The target is the molecular chaperone DnaJ from Opitutae, or possibly one domain of it.

Target sequence: MKKSEIFLPKVEAAPDNRLFRFSLGQALYEEGATAAAIPHLQQCAESRADWMLPRILLGKAYLQTGQAPKAKPILEAALALAIEQHHDDPAAELKDILDELS

Starting nanobody, numbered sequentially along the chain: QVQLQESGGGLVQAGGSLRLSCAASGSIFIFFMIGWYRQAPGKQREFVAISYGDEVGSAGSVKGRFTISRDNAKNTVYLQMNSLEPEDTAVYYCNVDSFPTSYWGQGTQVTVSA

Folding the sequences together gives this model.
Amino acid sequence: MKKSEIFLPKVEAAPDNRLFRFSLGQALYEEGATAAAIPHLQQCAESRADWMLPRILLGKAYLQTGQAPKAKPILEAALALAIEQHHDDPAAELKDILDELS
Amino acid sequence: QVQLQESGGGLVQAGGSLRLSCAASGSIFIFFMIGWYRQAPGKQREFVAISYGDEVGSAGSVKGRFTISRDNAKNTVYLQMNSLEPEDTAVYYCNVDSFPTSYWGQGTQVTVSA
């Protein structure tokens, strides 16, 4: 059973649970349903300012759907969070991604 | 890089309790998505519980019986398992969602006898 099939009914039953919504958005992104992932990842990022992972995936989803101008500021915010929160591996990967956009 | 070590599994009678621990060797503070999954013999790995900061969520099959919690000072996440049933028998895995990849522990066996 795909991860998105596990979390979709959980999001439907508890639409305000941010963790289920993120798990759905992440699953859709990983499964290649990138455009479908965006509204879920965006809702997560908007709901909590200190949440790095939705910003990373949202930014990457914008890149994959040809929306680089939207992706860049979100990825920059994700990098700032990664540094502040001491997420070394995400920070290194985000630096590489942002270098490729410049 | 995050390394995860589960502990606390074992054999327990139905109706009993166990507390699983997942110790992390990196930053697992309130900024990591941390969860528990389980895999019974012959079944697919299934979701049990997830946490981020002070927020939690659990599978319907364990709601009210299992509680996920964290101790940020010890870099440890717990799964308190009450009212255990034989169908809870599985290997329990700790998971940290991250980027570019997620991290998994080695798993700890929980066996619930009738």

All structures here were modeled, so every effect on binding should be read as a prediction, not a measurement.

The first design made the edit D97N in CDR3 and scored far above the starting nanobody. The aspartate had only grazed the target's K3, Q26 and L53, whereas the asparagine hydrogen-bonded to Q26 and rested against L53. An amide is about the size of a carboxylate, but it can donate hydrogen bonds and costs less to bury beside a leucine, which probably explains the gain. Although binder M33 lost touch with target W51, and binder Q44 with the backbone of target M1, this design became the template.

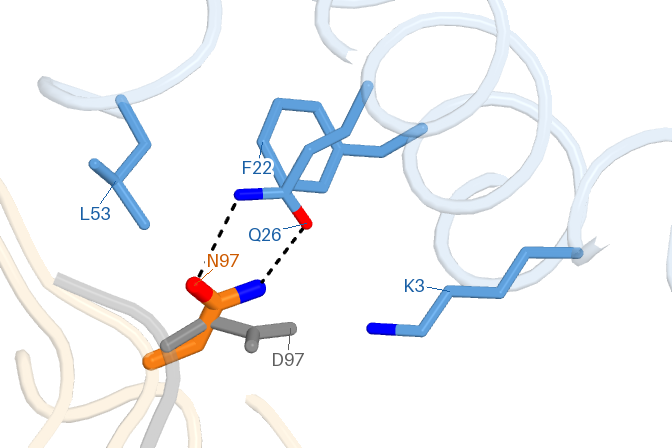
D97N near target K3, F22, Q26 and L53, with the old side chain in gray, the new one in orange and target residues in blue. The close-ups each come from a single predicted structure, whose polar contacts are dashed; the description keeps to bonds found in a majority of the models.

Pairing Y52F in CDR2 with the reversal N97D was predicted to weaken binding greatly. The phenylalanine kept the tyrosine's packing against target L19, R48 and W51 but, having no hydroxyl, lost the hydrogen bonds to target D50. The aspartate gave up the bond to target Q26. Undoing D97N could account for the drop by itself, so the value of the hydroxyl remained uncertain. The template kept Y52 and N97.

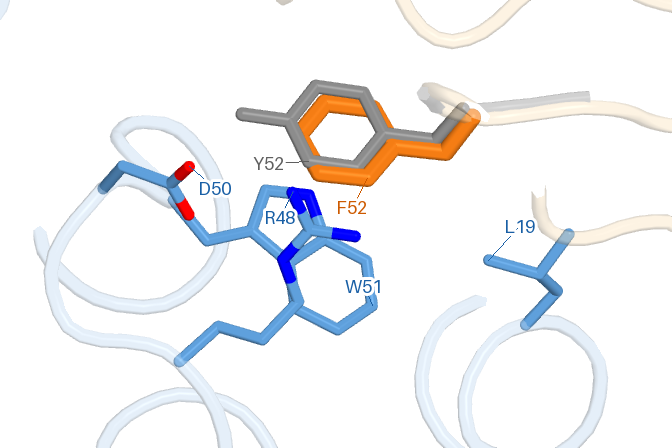
Y52F with target L19, R48, D50 and W51.

S51N and A59G, both in CDR2, together scored about level with the template. Before and after the edits, binder position 51 merely brushed target L19, and position 59 target K10. Such marginal contacts seemed to offer little to gain or lose, and neither edit was kept.

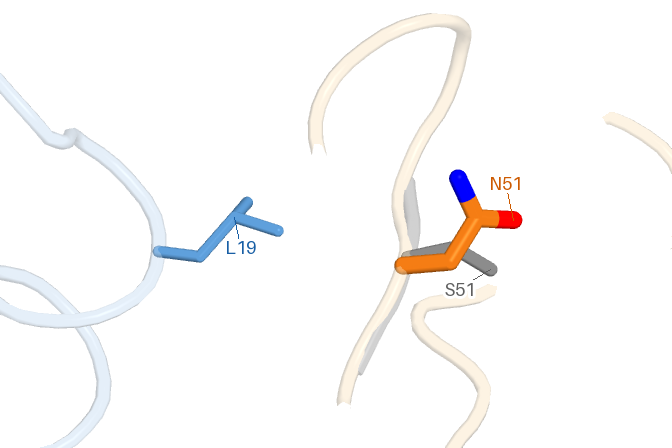
S51N beside target L19.

With Y52K and V56L in CDR2, the nanobody was far less likely to bind, by the model, and the template stood. The lysine still lay against target L19 and W51 but lost the contacts with R48 and D50. A flexible, positive chain is plausibly a poor substitute for a flat ring next to an arginine. The leucine preserved position 56's hydrogen bond to target N17, which came from the binder's backbone. Suspicion therefore fell on Y52K, though the pair did not separate the effects.

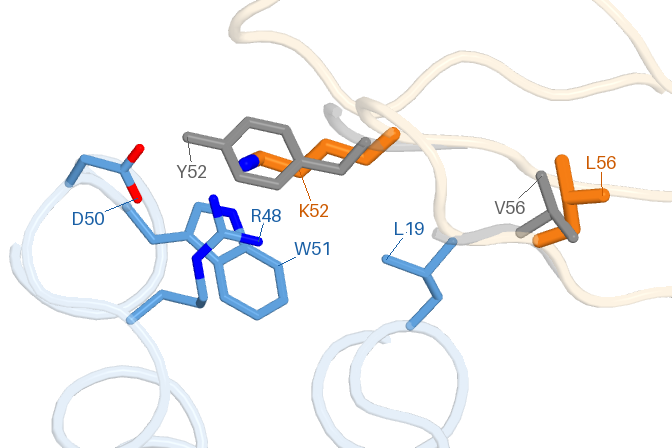
Y52K and V56L, shown with target L19, R48, D50 and W51.

Combining S27G in CDR1 with Y103L in CDR3 left predicted binding essentially unchanged. The glycine retained only a trace of the serine's contact with target H86, and the leucine could not replace the tyrosine's hydrogen bond to target D89. Binder F99 meanwhile gained a contact with target P90. The lost interactions were apparently either minor or compensated, and the edits were not carried forward.

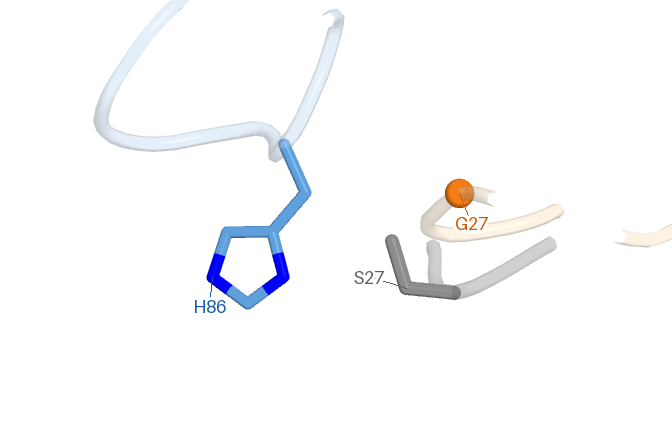
S27G next to target H86.

A design carrying F32T in CDR1 and Y52V scored far below the template. Binder F32 had rested on target H87, and Y52 on L19, R48 and W51. With both rings replaced by small, branched side chains, the model could not place the nanobody with confidence. Loss of packing surface was a likely cause, but this design alone could not show which ring mattered.

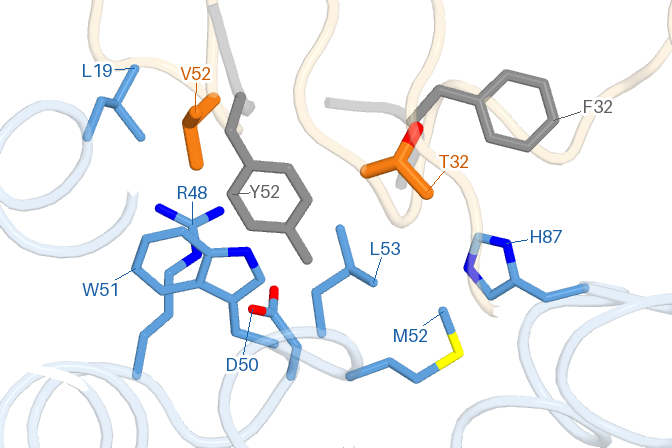
Y52V and F32T laid onto the earlier design's pose, with target L19, R48, D50, W51, M52, L53 and H87.

M33Q in CDR1, together with Y52I, was predicted to weaken binding sharply. In the template, binder M33 and Y52 both touched target L19, and the methionine also reached F22. The variant had no reliable bound arrangement, so its new contacts could not be read. Isoleucine is hydrophobic, but it offers neither a broad aromatic face nor a polar tip. Both edits were dropped.

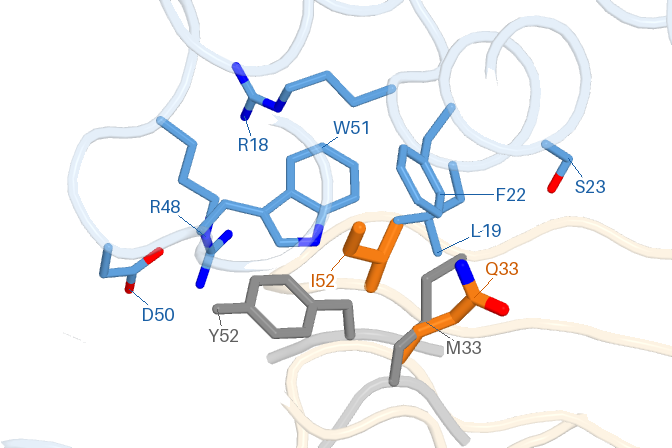
Y52I and M33Q laid onto the earlier design's pose, with target R18, L19, F22, S23, R48, D50 and W51.

On its own, M33Q scored much the same as the template and was not adopted. The glutamine stayed against target F22, let go of L19 and formed a hydrogen bond to W51. A polar side chain of similar length could apparently trade one interaction for another here. This pointed to Y52I as the main liability in the preceding design.

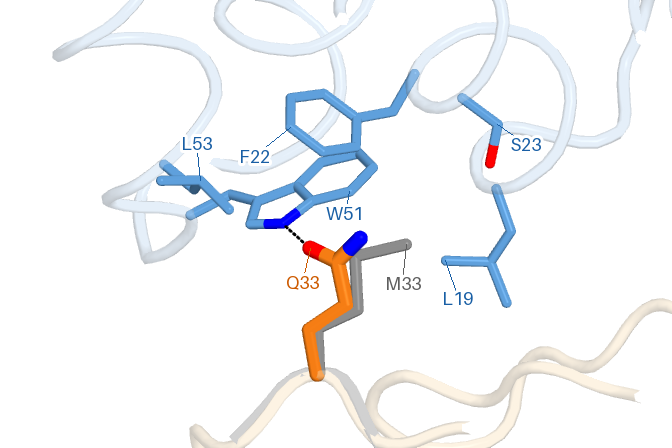
M33Q among target L19, F22, S23, W51 and L53.

Y52V alone made the nanobody much less likely to bind, by the model, and no dependable pose emerged. Valine is probably too short to span target L19, R48 and W51 as the tyrosine did, and its side chain cannot hydrogen-bond to D50. This edit was thus enough to produce a decline like the one seen when it accompanied F32T. The template was unchanged.

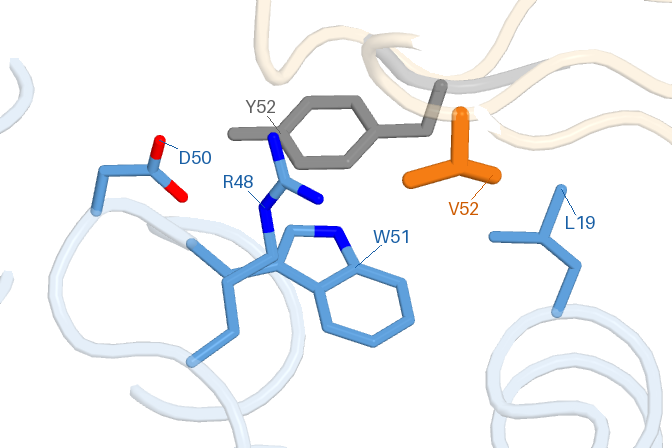
Y52V laid onto the earlier design's pose, with target L19, R48, D50 and W51.

The combination of Y52L with F99P in CDR3 scored far below the template, again without a trustworthy pose. Binder F99 had lain across target I56, K60, E93 and I97, all in helices. Proline would cover much less of that surface and could also constrain the loop. Since the tyrosine at 52 was removed at the same time, the cost of F99P could not be singled out.

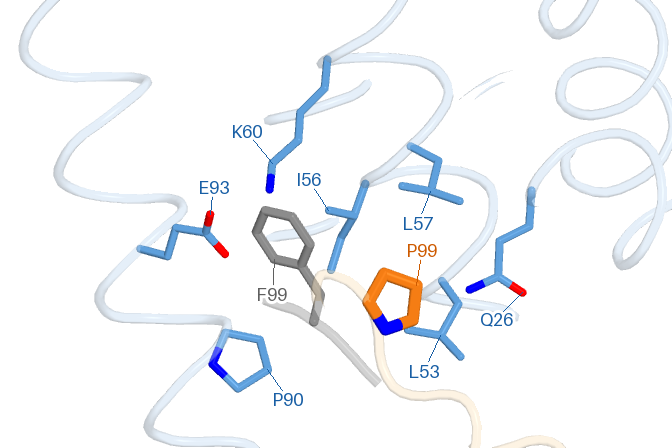
F99P with target Q26, L53, I56, L57, K60, P90 and E93.

F31L in CDR1 was predicted to weaken binding and was set aside. The phenylalanine had touched both D50 and Q85 of the target, while the leucine reached only Q85. Nearby, binder I28 lost its contact with target H86. The larger ring may have helped to seat this stretch of CDR1 as well as supplying surface of its own.

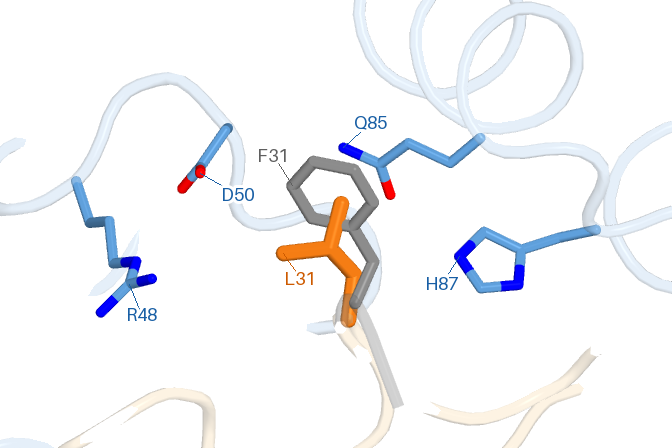
F31L near target R48, D50, Q85 and H87.

The single edit Y52T scored far below the template. Of the tyrosine's partners on the target, the threonine kept only L19, and the nanobody settled in a different position. Binder F32 now met target M52 and L53, and binder Y37 met target I6, while binder I28 and F31 lost their contacts. A hydroxyl on a short side chain evidently could not stand in for tyrosine, which appeared to help fix the orientation of the whole binder.

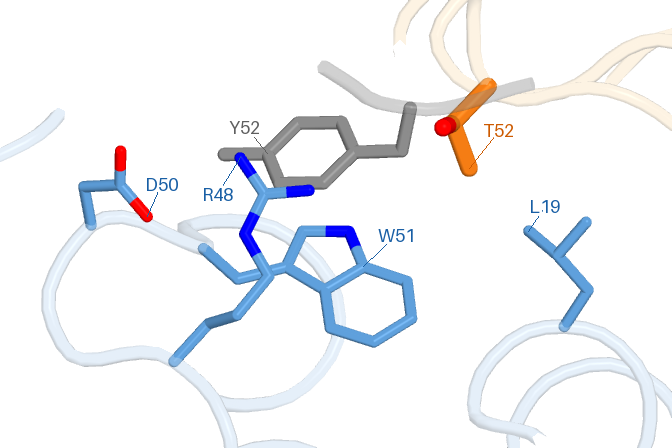
Y52T with target L19, R48, D50 and W51.

Y103K in CDR3 left the nanobody less likely to bind, by the model. The lysine replaced the tyrosine's hydrogen bond to target D89 with a salt bridge, and binder F99 gained a contact with target P90. These contacts do not explain the decline, especially as the design with leucine here had held level with no bond to D89. One possibility is that the charge pair did not repay the cost of desolvating and ordering a lysine. Y103 stayed.

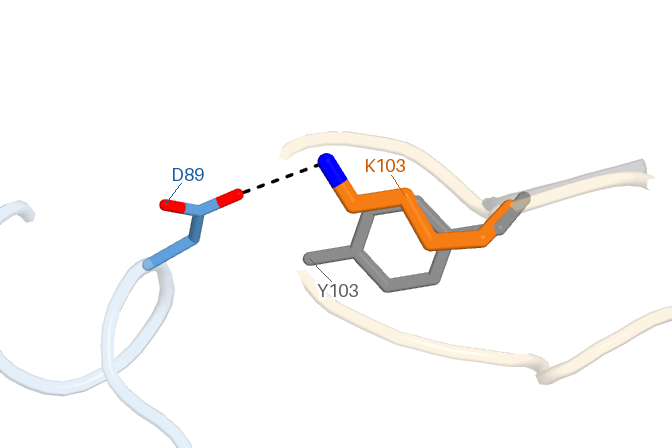
Y103K beside target D89.

F32L in CDR1 and V56T in CDR2 together scored above the template. The leucine only skimmed target H87, where the phenylalanine had packed, and the threonine kept the valine's backbone hydrogen bond to target N17. No new contact accounted for the gain. Threonine has valine's shape with a more polar surface, which might suit a partly exposed site, but neither edit was tested alone. Both joined D97N in the new template.

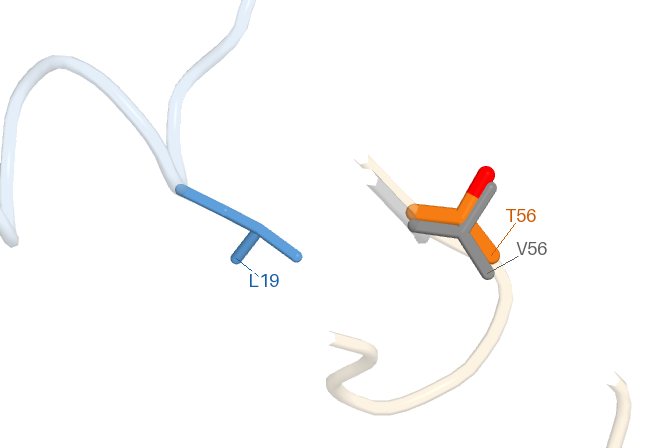
V56T near target L19.

F99Y in CDR3 made no appreciable difference to predicted binding. The tyrosine kept the contacts with target I56, K60 and E93, exchanged I97 for L57 and added a hydrogen bond to K60. Elsewhere, binder Y52 lost its bond to the backbone of target D50. The helical patch seemed to accept either ring, and the template retained F99.

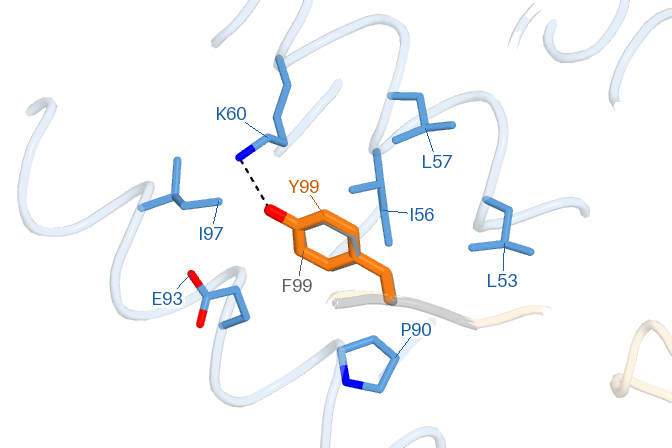
F99Y among target L53, I56, L57, K60, P90, E93 and I97.

S102D, also in CDR3, scored on a par with the template and was not kept. Neither serine nor aspartate made lasting contact with the target, so the added charge presumably faced solvent. Binder Y52 lost its bond to the backbone of target D50, and binder P100 its contact with target D89, suggesting that neither interaction was decisive.

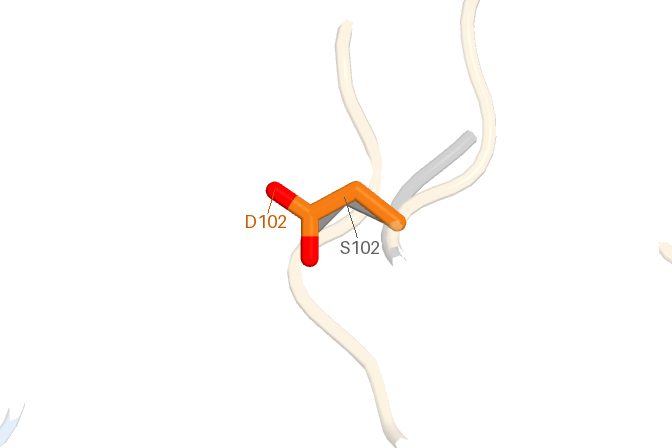
S102D, with no target residue close enough to be drawn.

Y52V combined with P100R in CDR3 was predicted to weaken binding severely. The nanobody shifted, leaving the valine against target L19 and F22 and away from R48, D50 and W51. The arginine found no stable partner, although the proline had touched the acidic target residue D89. Binder Y37 gained contacts with target I6 and F7, while binder S27 and I28 came away from target H86. Given the earlier behavior of Y52V, little could be concluded about P100R, and both were discarded.

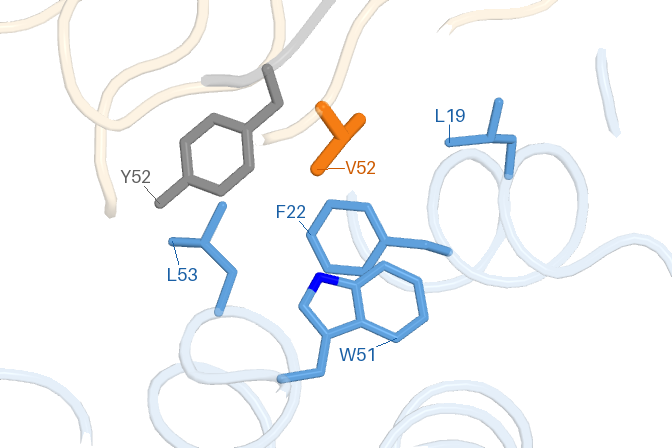
Y52V with the old binder laid onto the new pose, showing target L19, F22, W51 and L53.

With S98G and F99Y in CDR3, the design scored far below the template, which again stood. Binder S98 had only lightly touched target L53 and P90, and the glycine was similarly marginal. The tyrosine, however, now lay on target I56, P90 and E93, without the K60 contact it had made as a lone edit. Because F99Y had been neutral by itself, the loss pointed to S98G or to the combination. Glycine may have loosened the loop that presented the ring.

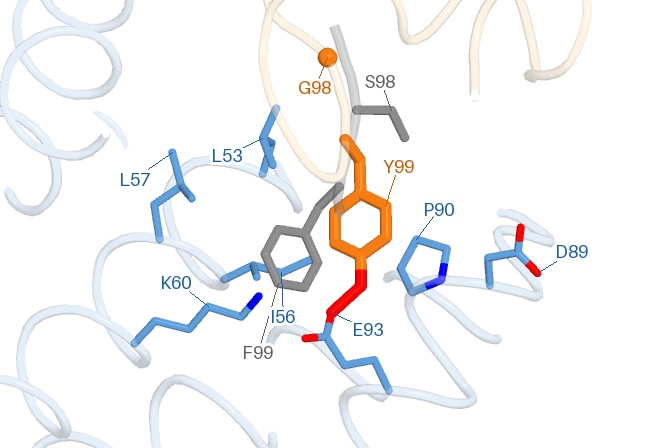
F99Y and S98G with target L53, I56, L57, K60, D89, P90 and E93.

Y52V, made alone on the template containing L32 and T56, was once more far less likely to bind, by the model. With the tyrosine's contacts to target L19, R48, D50 and W51 removed, no convincing pose was found. The improved background had not relieved the dependence on this residue, and the edit was rejected.

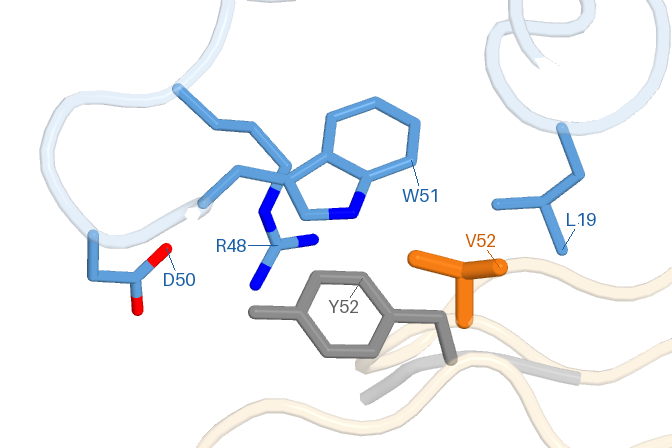
Y52V superimposed on the earlier design's pose, with target L19, R48, D50 and W51.

The best design overall carried F32L, V56T and D97N. It scored far above the starting nanobody, and its interface was predicted with confidence.

Final sequence: QVQLQESGGGLVQAGGSLRLSCAASGSIFIFLMIGWYRQAPGKQREFVAISYGDETGSAGSVKGRFTISRDNAKNTVYLQMNSLEPEDTAVYYCNVNSFPTSYWGQGTQVTVSA

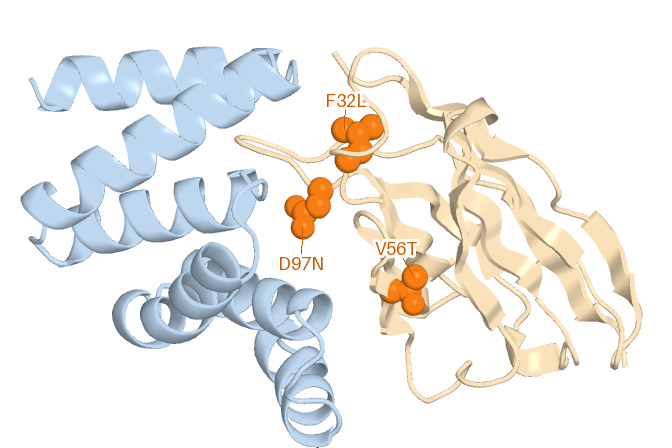
The whole final complex, with the target in pale blue, the binder in pale orange and the side chains that differ from the start as orange spheres.

For this target, the predictions favor tyrosine at binder position 52, spread across target L19, R48 and W51 and within reach of D50. Every design that replaced it scored far lower, although only valine and threonine were tried alone and the need for the hydroxyl was not settled. At binder position 97, they favor a neutral asparagine that bonds to target Q26 beside L53. Binder position 99 suits an aromatic ring, either phenylalanine or tyrosine, against target I56, K60 and E93, preferably with binder S98 retained. Phenylalanine is preferred to leucine at binder position 31, by target Q85, and the binder's L32 and T56 are favored as a pair.

The modeled interface also rests on binder residues that were never varied: framework F47 on target F7, K10 and F20, I50 on target L19, and E55 in salt bridges with target R18 and R48. Binder positions 27, 33, 51, 59 and 102 tolerated the substitutions tried, without benefit. The predictions argue against small or non-aromatic side chains at binder position 52, aspartate at 97, lysine at 103 and glycine at 98 alongside Y99. They also caution that a new hydrogen bond or salt bridge need not make a better design.